# Nanobody design against an archaeal winged helix-turn-helix regulator

The starting design was a 126-residue nanobody that sat with all three CDR loops against a mostly helical face of its target, a winged helix-turn-helix transcriptional regulator from a Candidatus Woesearchaeota archaeon. All structures and outcomes here were computed, and none came from an experiment.

Target: MIHEIFTKKNIEILMFLSKESVHIRDIADILHISPGKVHSAVQLFKKYKLVTERKKKNLKIIELNNNSLLWKKIKQLLEMEVKK

Starting nanobody: QVQLVESGGGLVQAGGSLRLSCAVSGRTLRIGAMGWFRQAPGKEREFVATIDVYLDKTLYADSVKGRFTISRDTAKNMVFLQMNSLKIEDTALYYCAVGYLDVSRDYTRPEDYDYWGQGTQVTVSS

Modelled complex:
Amino acid sequence: MIHEIFTKKNIEILMFLSKESVHIRDIADILHISPGKVHSAVQLFKKYKLVTERKKKNLKIIELNNNSLLWKKIKQLLEMEVKK
Amino acid sequence: QVQLVESGGGLVQAGGSLRLSCAVSGRTLRIGAMGWFRQAPGKEREFVATIDVYLDKTLYADSVKGRFTISRDTAKNMVFLQMNSLKIEDTALYYCAVGYLDVSRDYTRPEDYDYWGQGTQVTVSS
């Protein structure tokens, strides 16, 4: 379900990937998020075509698809000012 | 693990301009926001401006909106504060700060920031 994308950690992973292309294991280390949660998040993002995976030798590099319409909509939501 | 060095402070006449710089070094990949705060004698540290590293969204304190501009140089890990139309009440010690990426933070409070510089003095005279 698309709403599963909207957890704190999932959004933080997407924001990080918008500026950085990294090996999947480095996401967990850099962001201090458990490897299991990172793995689940990446599988979810691949399902919705938010990220691509490419292999370079034996390394899996995760890249956010900045041209994804879904990512563009998510970014617009994150940029909205929510007043109280 | 992150070090911040402010520069560009000094004495300036009211109505004048000043540009503050902050060099950020060390392990910067987790940084989600960079900001400026100020502290006048006998007062608490107050928010001035912040910029979100990933969204490039800026936010300003009402007292400086329209007069101050925050910007950054991504390649050099630098953040700047351009201060125009300076007033006597802008006199303060100005601090650069950086905070980790955390979507629950609005980065307008000192507790939202993880590393601080030593500050640079700005004095506005009439």
């Amino acid at each position: 379900m698309i709403h599963e994308i909207f957890t704190k950690k999932n959004i933080e992973i997407l924001m990080f990937l918008s500026k950085e292309s990294v090996h999947i294991r480095d996401i967990a280390d850099i962001l201090h998020i458990s490897p299991g949660k990172v793995h689940s998040a990446v599988q979810l993002f691949k399902k919705y075509k938010l990220v691509t995976e490419r292999k370079k030798k034996n390394l899996k590099i995760i890249e956010l698809n900045n041209n994804s319409l879904l990512w563009k909509k998510i970014k617009q939501l994150l940029e909205m000012e929510v007043k109280k | 693990q992150v070090q911040l060095v402010e520069s560009g402070g000094g004495l300036v006449q009211a109505g004048g301009s000043l540009r503050l710089s902050c060099a950020v070094s060390g392990r910067t990949l987790r940084i989600g926001a960079m900001g400026w705060f100020r502290q006048a004698p006998g007062k608490e540290r107050e928010f001035v401006a912040t910029i979100d590293v990933y969204l490039d969204k800026t936010l300003y304190a009402d007292s400086v909106k329209g007069r101050f501009t925050i910007s950054r140089d991504t390649a050099k890990n630098m953040v700047f504060l351009q201060m125009n139309s300076l007033k006597i009440e802008d006199t303060a010690l100005y601090y650069c700060a950086v905070g980790y990426l955390d979507v629950s933070r609005d980065y307008t409070r000192p507790e939202d920031y993880d590393y601080w510089g030593q500050g640079t003095q700005v004095t506005v005279s009439s």

Numbering runs sequentially along each chain, without an antibody scheme. In CDR1, Leu29 and Arg30 met target Ile30 and His32, respectively. In CDR2, Tyr54 and Leu55 lay around target Met15, with Asp56 paired to target Lys19. CDR3 covered target Lys8, Glu12 and Met15. Each variant was built on the incumbent, the best design up to that point, and compared with it.

1. Arg30Gly removed a CDR1 side chain that lay against target His32 and hydrogen-bonded to it. The variant was predicted to engage the target more strongly and became the incumbent. Gly30 only grazed target Phe16 and Ile30, but binder Leu101 gained packing on Phe16. A smaller, more flexible residue may have let the loops settle onto this hydrophobic patch.

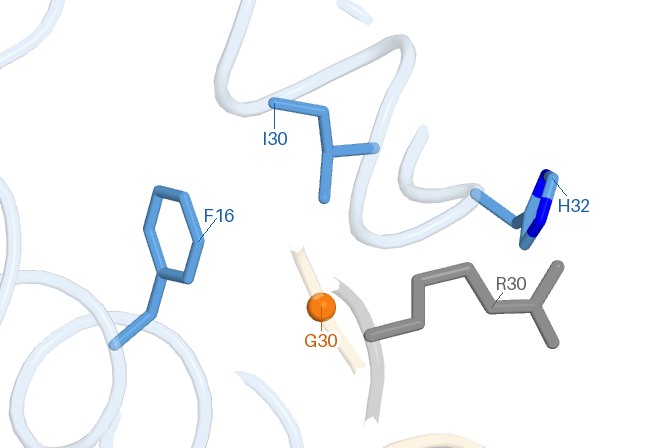
Arg30Gly near target Phe16, Ile30 and His32, with the old side chain in gray, the new residue in orange and target residues in blue. Dashes in these pictures mark polar contacts in a single prediction; the text goes by what most predictions agree on, which may be fewer bonds.

2. Ser104Ile replaced a CDR3 serine that just brushed target Lys8. When it was modeled, the complex was greatly destabilized, and Ser104 stayed. The isoleucine did pack on Lys8, so the contacts did not explain the loss. A branched, hydrophobic side chain may have suited the loop poorly.

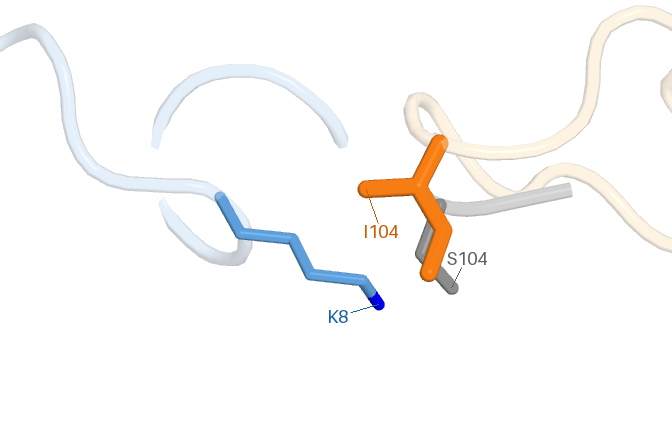
Ser104Ile beside target Lys8.

3. Asp102Glu lengthened a CDR3 residue that formed a salt bridge with target Lys8 while sitting near the like charge of target Glu12. Predicted affinity fell, and Asp102 was retained. The glutamate kept the bridge, packed on Lys8 and escaped Glu12, all apparently favorable. Perhaps the shorter aspartate held the loop or the bridge in better geometry.

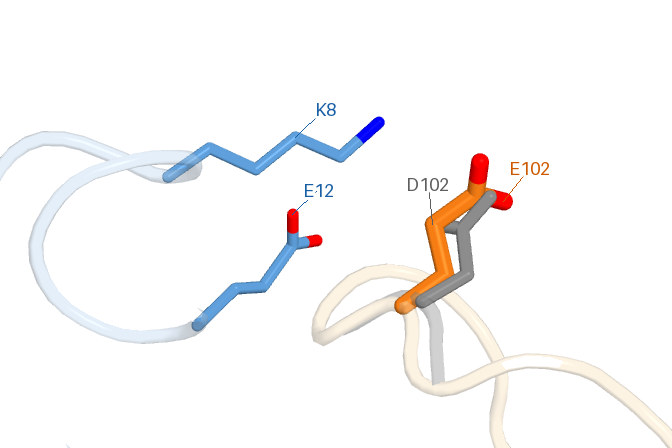
Asp102Glu with target Lys8 and Glu12.

4. Tyr54Arg exchanged the CDR2 ring that rested on target Met15, Phe16 and Lys19. The model estimated that binding was sharply diminished, and the tyrosine was kept. Arg54 reached the same residues and added a salt bridge to target Glu20. That bridge probably could not compensate for placing a flexible cation on a largely hydrophobic surface beside a lysine.

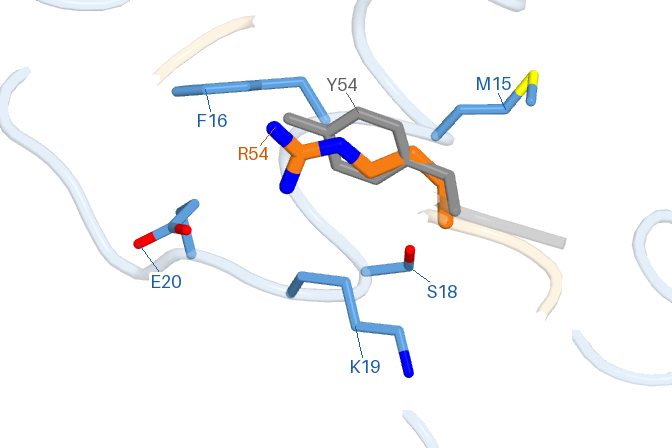
Tyr54Arg among target Met15, Phe16, Lys19 and Glu20.

5. Leu29Val + Ser104Glu altered a CDR1 leucine that packed on target Glu20 and Ile30, and the serine at the edge of target Lys8. The variant was predicted to engage less strongly than the incumbent and was dropped. Val29 traded Glu20 for target Phe16, while Glu104 leaned on Lys8 without forming a salt bridge. Either substitution could have caused the decline.

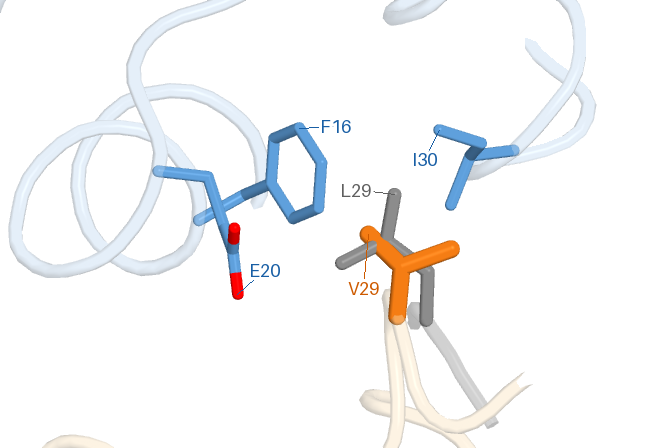
Leu29Val with target Phe16, Glu20 and Ile30.

6. Tyr54Leu + Leu55Met changed the tyrosine on target Met15, Phe16 and Lys19, together with the leucine on target Met15 and Leu78. The modeled complex was severely destabilized, and neither substitution was carried forward. The nanobody could not be placed reliably, so there were no new contacts to interpret. Reshaping both residues may have removed its main hydrophobic anchor.

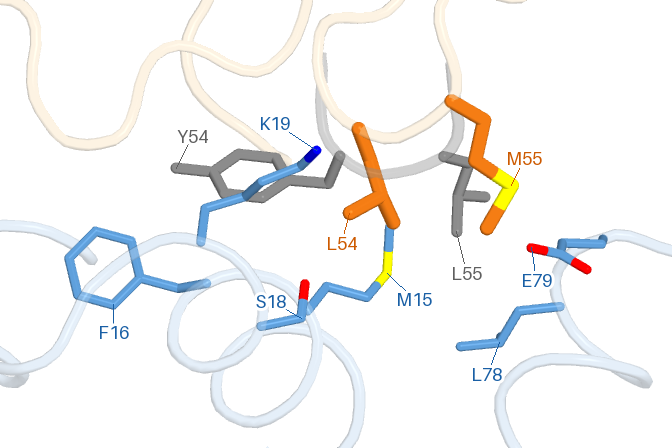
Tyr54Leu + Leu55Met with target Met15, Phe16, Lys19 and Leu78.

7. Gly30Arg + Asp106Ser restored arginine where glycine had skimmed target Phe16 and Ile30, and replaced a CDR3 aspartate that had no lasting target contact. Computed affinity dropped, leaving the incumbent in place. Arg30 regained its hydrogen bond to target His32 and packed on His32 and Ile30, while Ser106 found no steady partner. This agreed with the first variant, although the serine could have contributed.

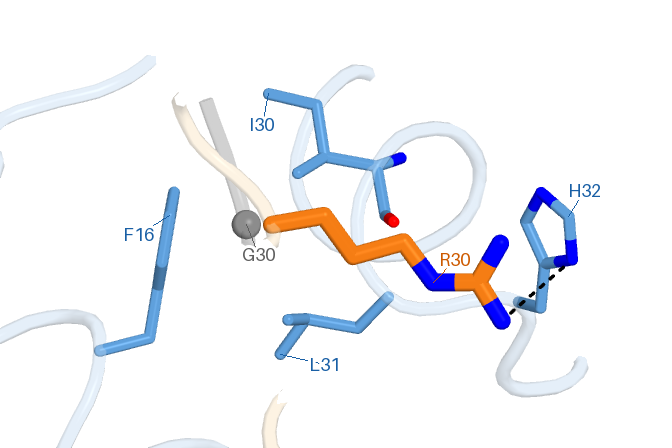
Gly30Arg near target Phe16, Ile30 and His32.

8. Tyr54Lys put a flexible amine in place of the ring on target Met15, Phe16 and Lys19. Estimated binding was greatly diminished, and Tyr54 remained. No dependable binding orientation emerged. As with arginine, the likely problems were the missing ring and a positive charge next to Lys19.

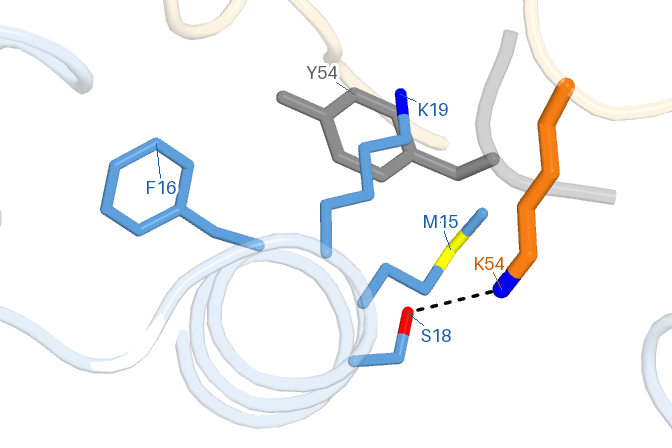
Tyr54Lys with target Met15, Phe16 and Lys19.

9. Lys57Val + Asp106Lys replaced a CDR2 lysine that lay against target Glu79 and reversed the charge at position 106, which still lacked a stable contact. The variant was predicted to engage more strongly and became the incumbent. Val57 packed on target Glu79, Val82 and Lys83, whereas Lys106 had no consistent partner in this model. The compact valine plausibly fitted the target's C-terminal helix better, but the two substitutions were not separated.

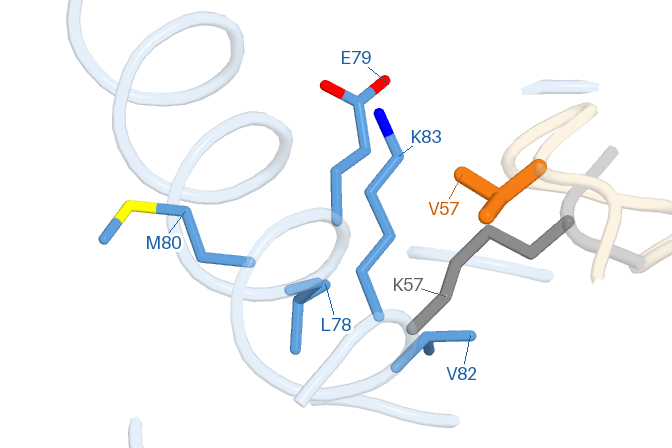
Lys57Val beside target Glu79, Val82 and Lys83.

10. Val57Glu introduced an acid where valine touched target Glu79, Val82 and Lys83. When it was modeled, the complex was destabilized, so Val57 stayed. The glutamate still lay on Glu79 and Val82 but lost Lys83. Repulsion between its carboxylate and that of Glu79 was a likely cost.

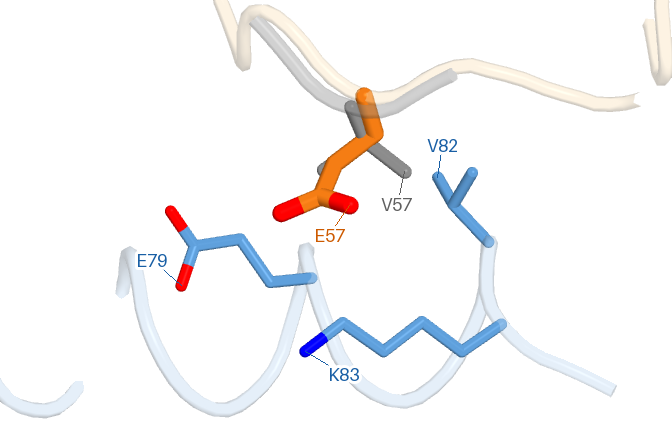
Val57Glu with target Glu79, Val82 and Lys83.

11. Leu55Val shortened the CDR2 residue that spanned target Met15, Lys75, Leu78 and Glu79. Predicted affinity fell steeply, and the leucine was retained. Val55 reached only Leu78, and binder Val103 picked up contact with Met15. Valine was apparently too short to bridge the helices carrying Met15 and Leu78.

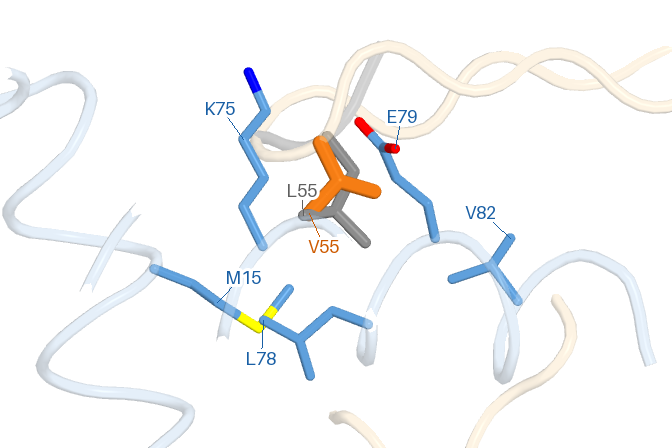
Leu55Val among target Met15, Lys75, Leu78 and Glu79.

12. Val57Tyr placed a large ring at the position packed against target Glu79, Val82 and Lys83. The model estimated a large loss of binding, and the variant was set aside. Despite its size, the tyrosine touched only Val82. It probably could not lie against the helix as closely as valine had.

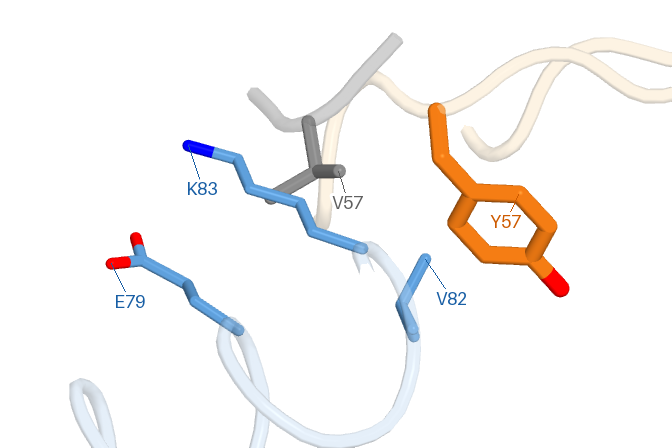
Val57Tyr with target Glu79, Val82 and Lys83.

13. Tyr54Leu, this time alone, replaced the ring on target Met15, Phe16 and Lys19. The variant was predicted to engage far less strongly than the incumbent and was discarded. Leu54 kept Met15 and Lys19 but lost Phe16. Binder Arg72 no longer sat near the like charge of Lys19, yet hydrophobicity without the ring's reach seemed insufficient.

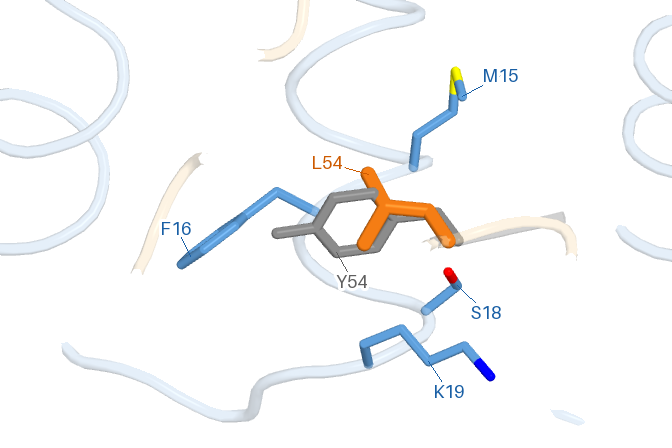
Tyr54Leu with target Met15, Phe16 and Lys19.

14. Ala33Gly removed a methyl group from a CDR1 residue with no steady target contact. The modeled complex was stabilized, and this variant became the incumbent. Gly33 made no regular contact either, but binder Leu55 exchanged target Lys75 for Val82, and binder Arg72 was no longer close to target Lys19. The benefit was presumably indirect, through an adjustment in how the loops sat.

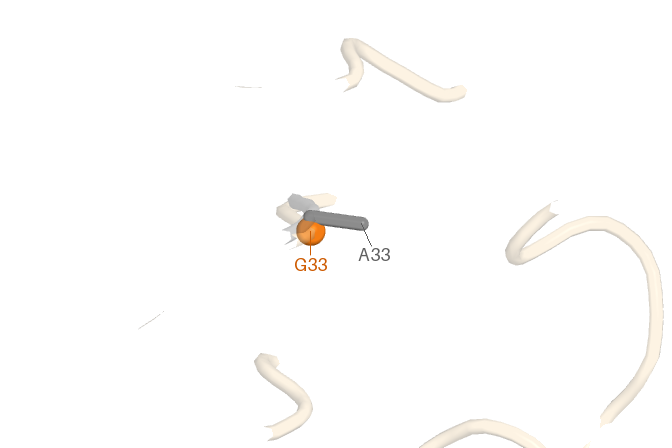
Ala33Gly, with no target residue near enough to be drawn.

15. Tyr54Met offered a long, uncharged side chain in place of the ring on target Met15, Phe16 and Lys19. Computed affinity fell, and Tyr54 was kept. Methionine preserved that packing, which may explain why it cost less than the other replacements here. However, the backbone hydrogen bond between binder Val53 and Lys19 disappeared, and binder Arg72 again approached that lysine.

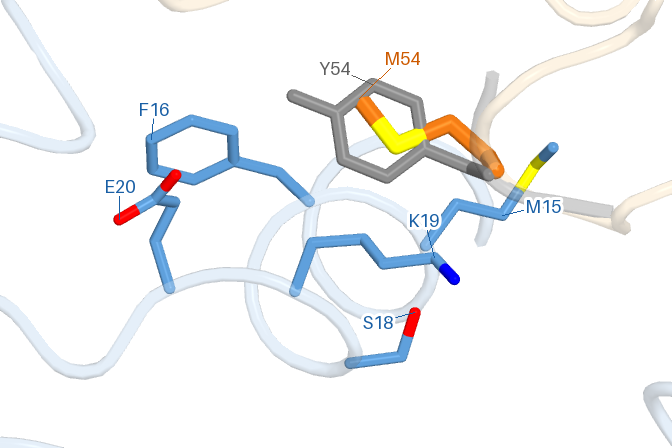
Tyr54Met among target Met15, Phe16, Lys19 and Glu20.

16. Asp56Gly removed the CDR2 carboxylate that formed a salt bridge with target Lys19. The model estimated that binding was diminished, and Asp56 stayed. Gly56 had no persistent contact, so the lost charge pair was the simplest explanation.

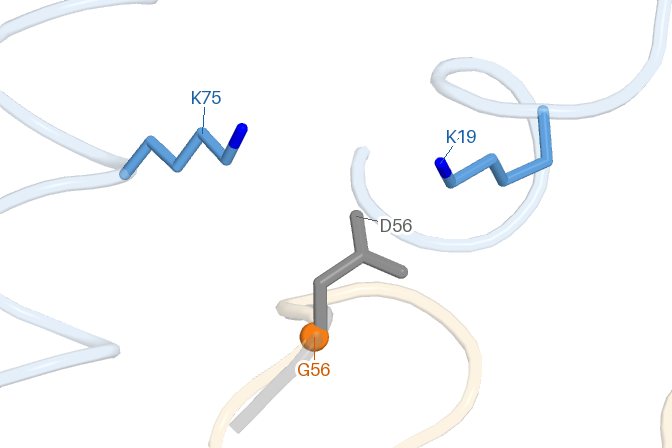
Asp56Gly near target Lys19 and Lys75.

The best design overall was variant 14, carrying Arg30Gly + Ala33Gly + Lys57Val + Asp106Lys. It was predicted to bind far better than the starting design, with a confidently modeled interface. In that model, binder Arg27 formed a salt bridge with target Asp29, and binder Lys106 packed on target Val82 and hydrogen-bonded to the backbone of Val82 and Lys84.

Final nanobody: QVQLVESGGGLVQAGGSLRLSCAVSGRTLGIGGMGWFRQAPGKEREFVATIDVYLDVTLYADSVKGRFTISRDTAKNMVFLQMNSLKIEDTALYYCAVGYLDVSRKYTRPEDYDYWGQGTQVTVSS

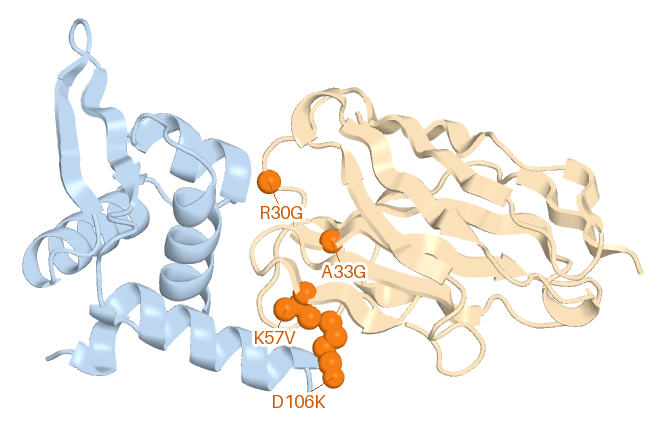
The whole final complex, with the target in pale blue, the nanobody in pale orange and side chains that differ from the start as orange spheres.

Overall, the predictions favored hydrophobic coverage of target Met15, Phe16 and Leu78, bordered by charge pairs. On the binder, that meant tyrosine at 54, the reach of leucine at 55 and a compact valine at 57, with aspartates at 56 and 102 facing target Lys19 and Lys8. Leu29, Leu101 and Val103 completed the packing, although none was tested alone. Glycine was preferred at 30 and 33, probably because it let the loops settle. The substitutions to avoid were positively charged or aliphatic residues at 54, a shortened side chain at 55, an acid or bulky ring at 57, isoleucine at 104, and lengthening Asp102 or removing Asp56. An added salt bridge or extra packing did not by itself improve predicted binding.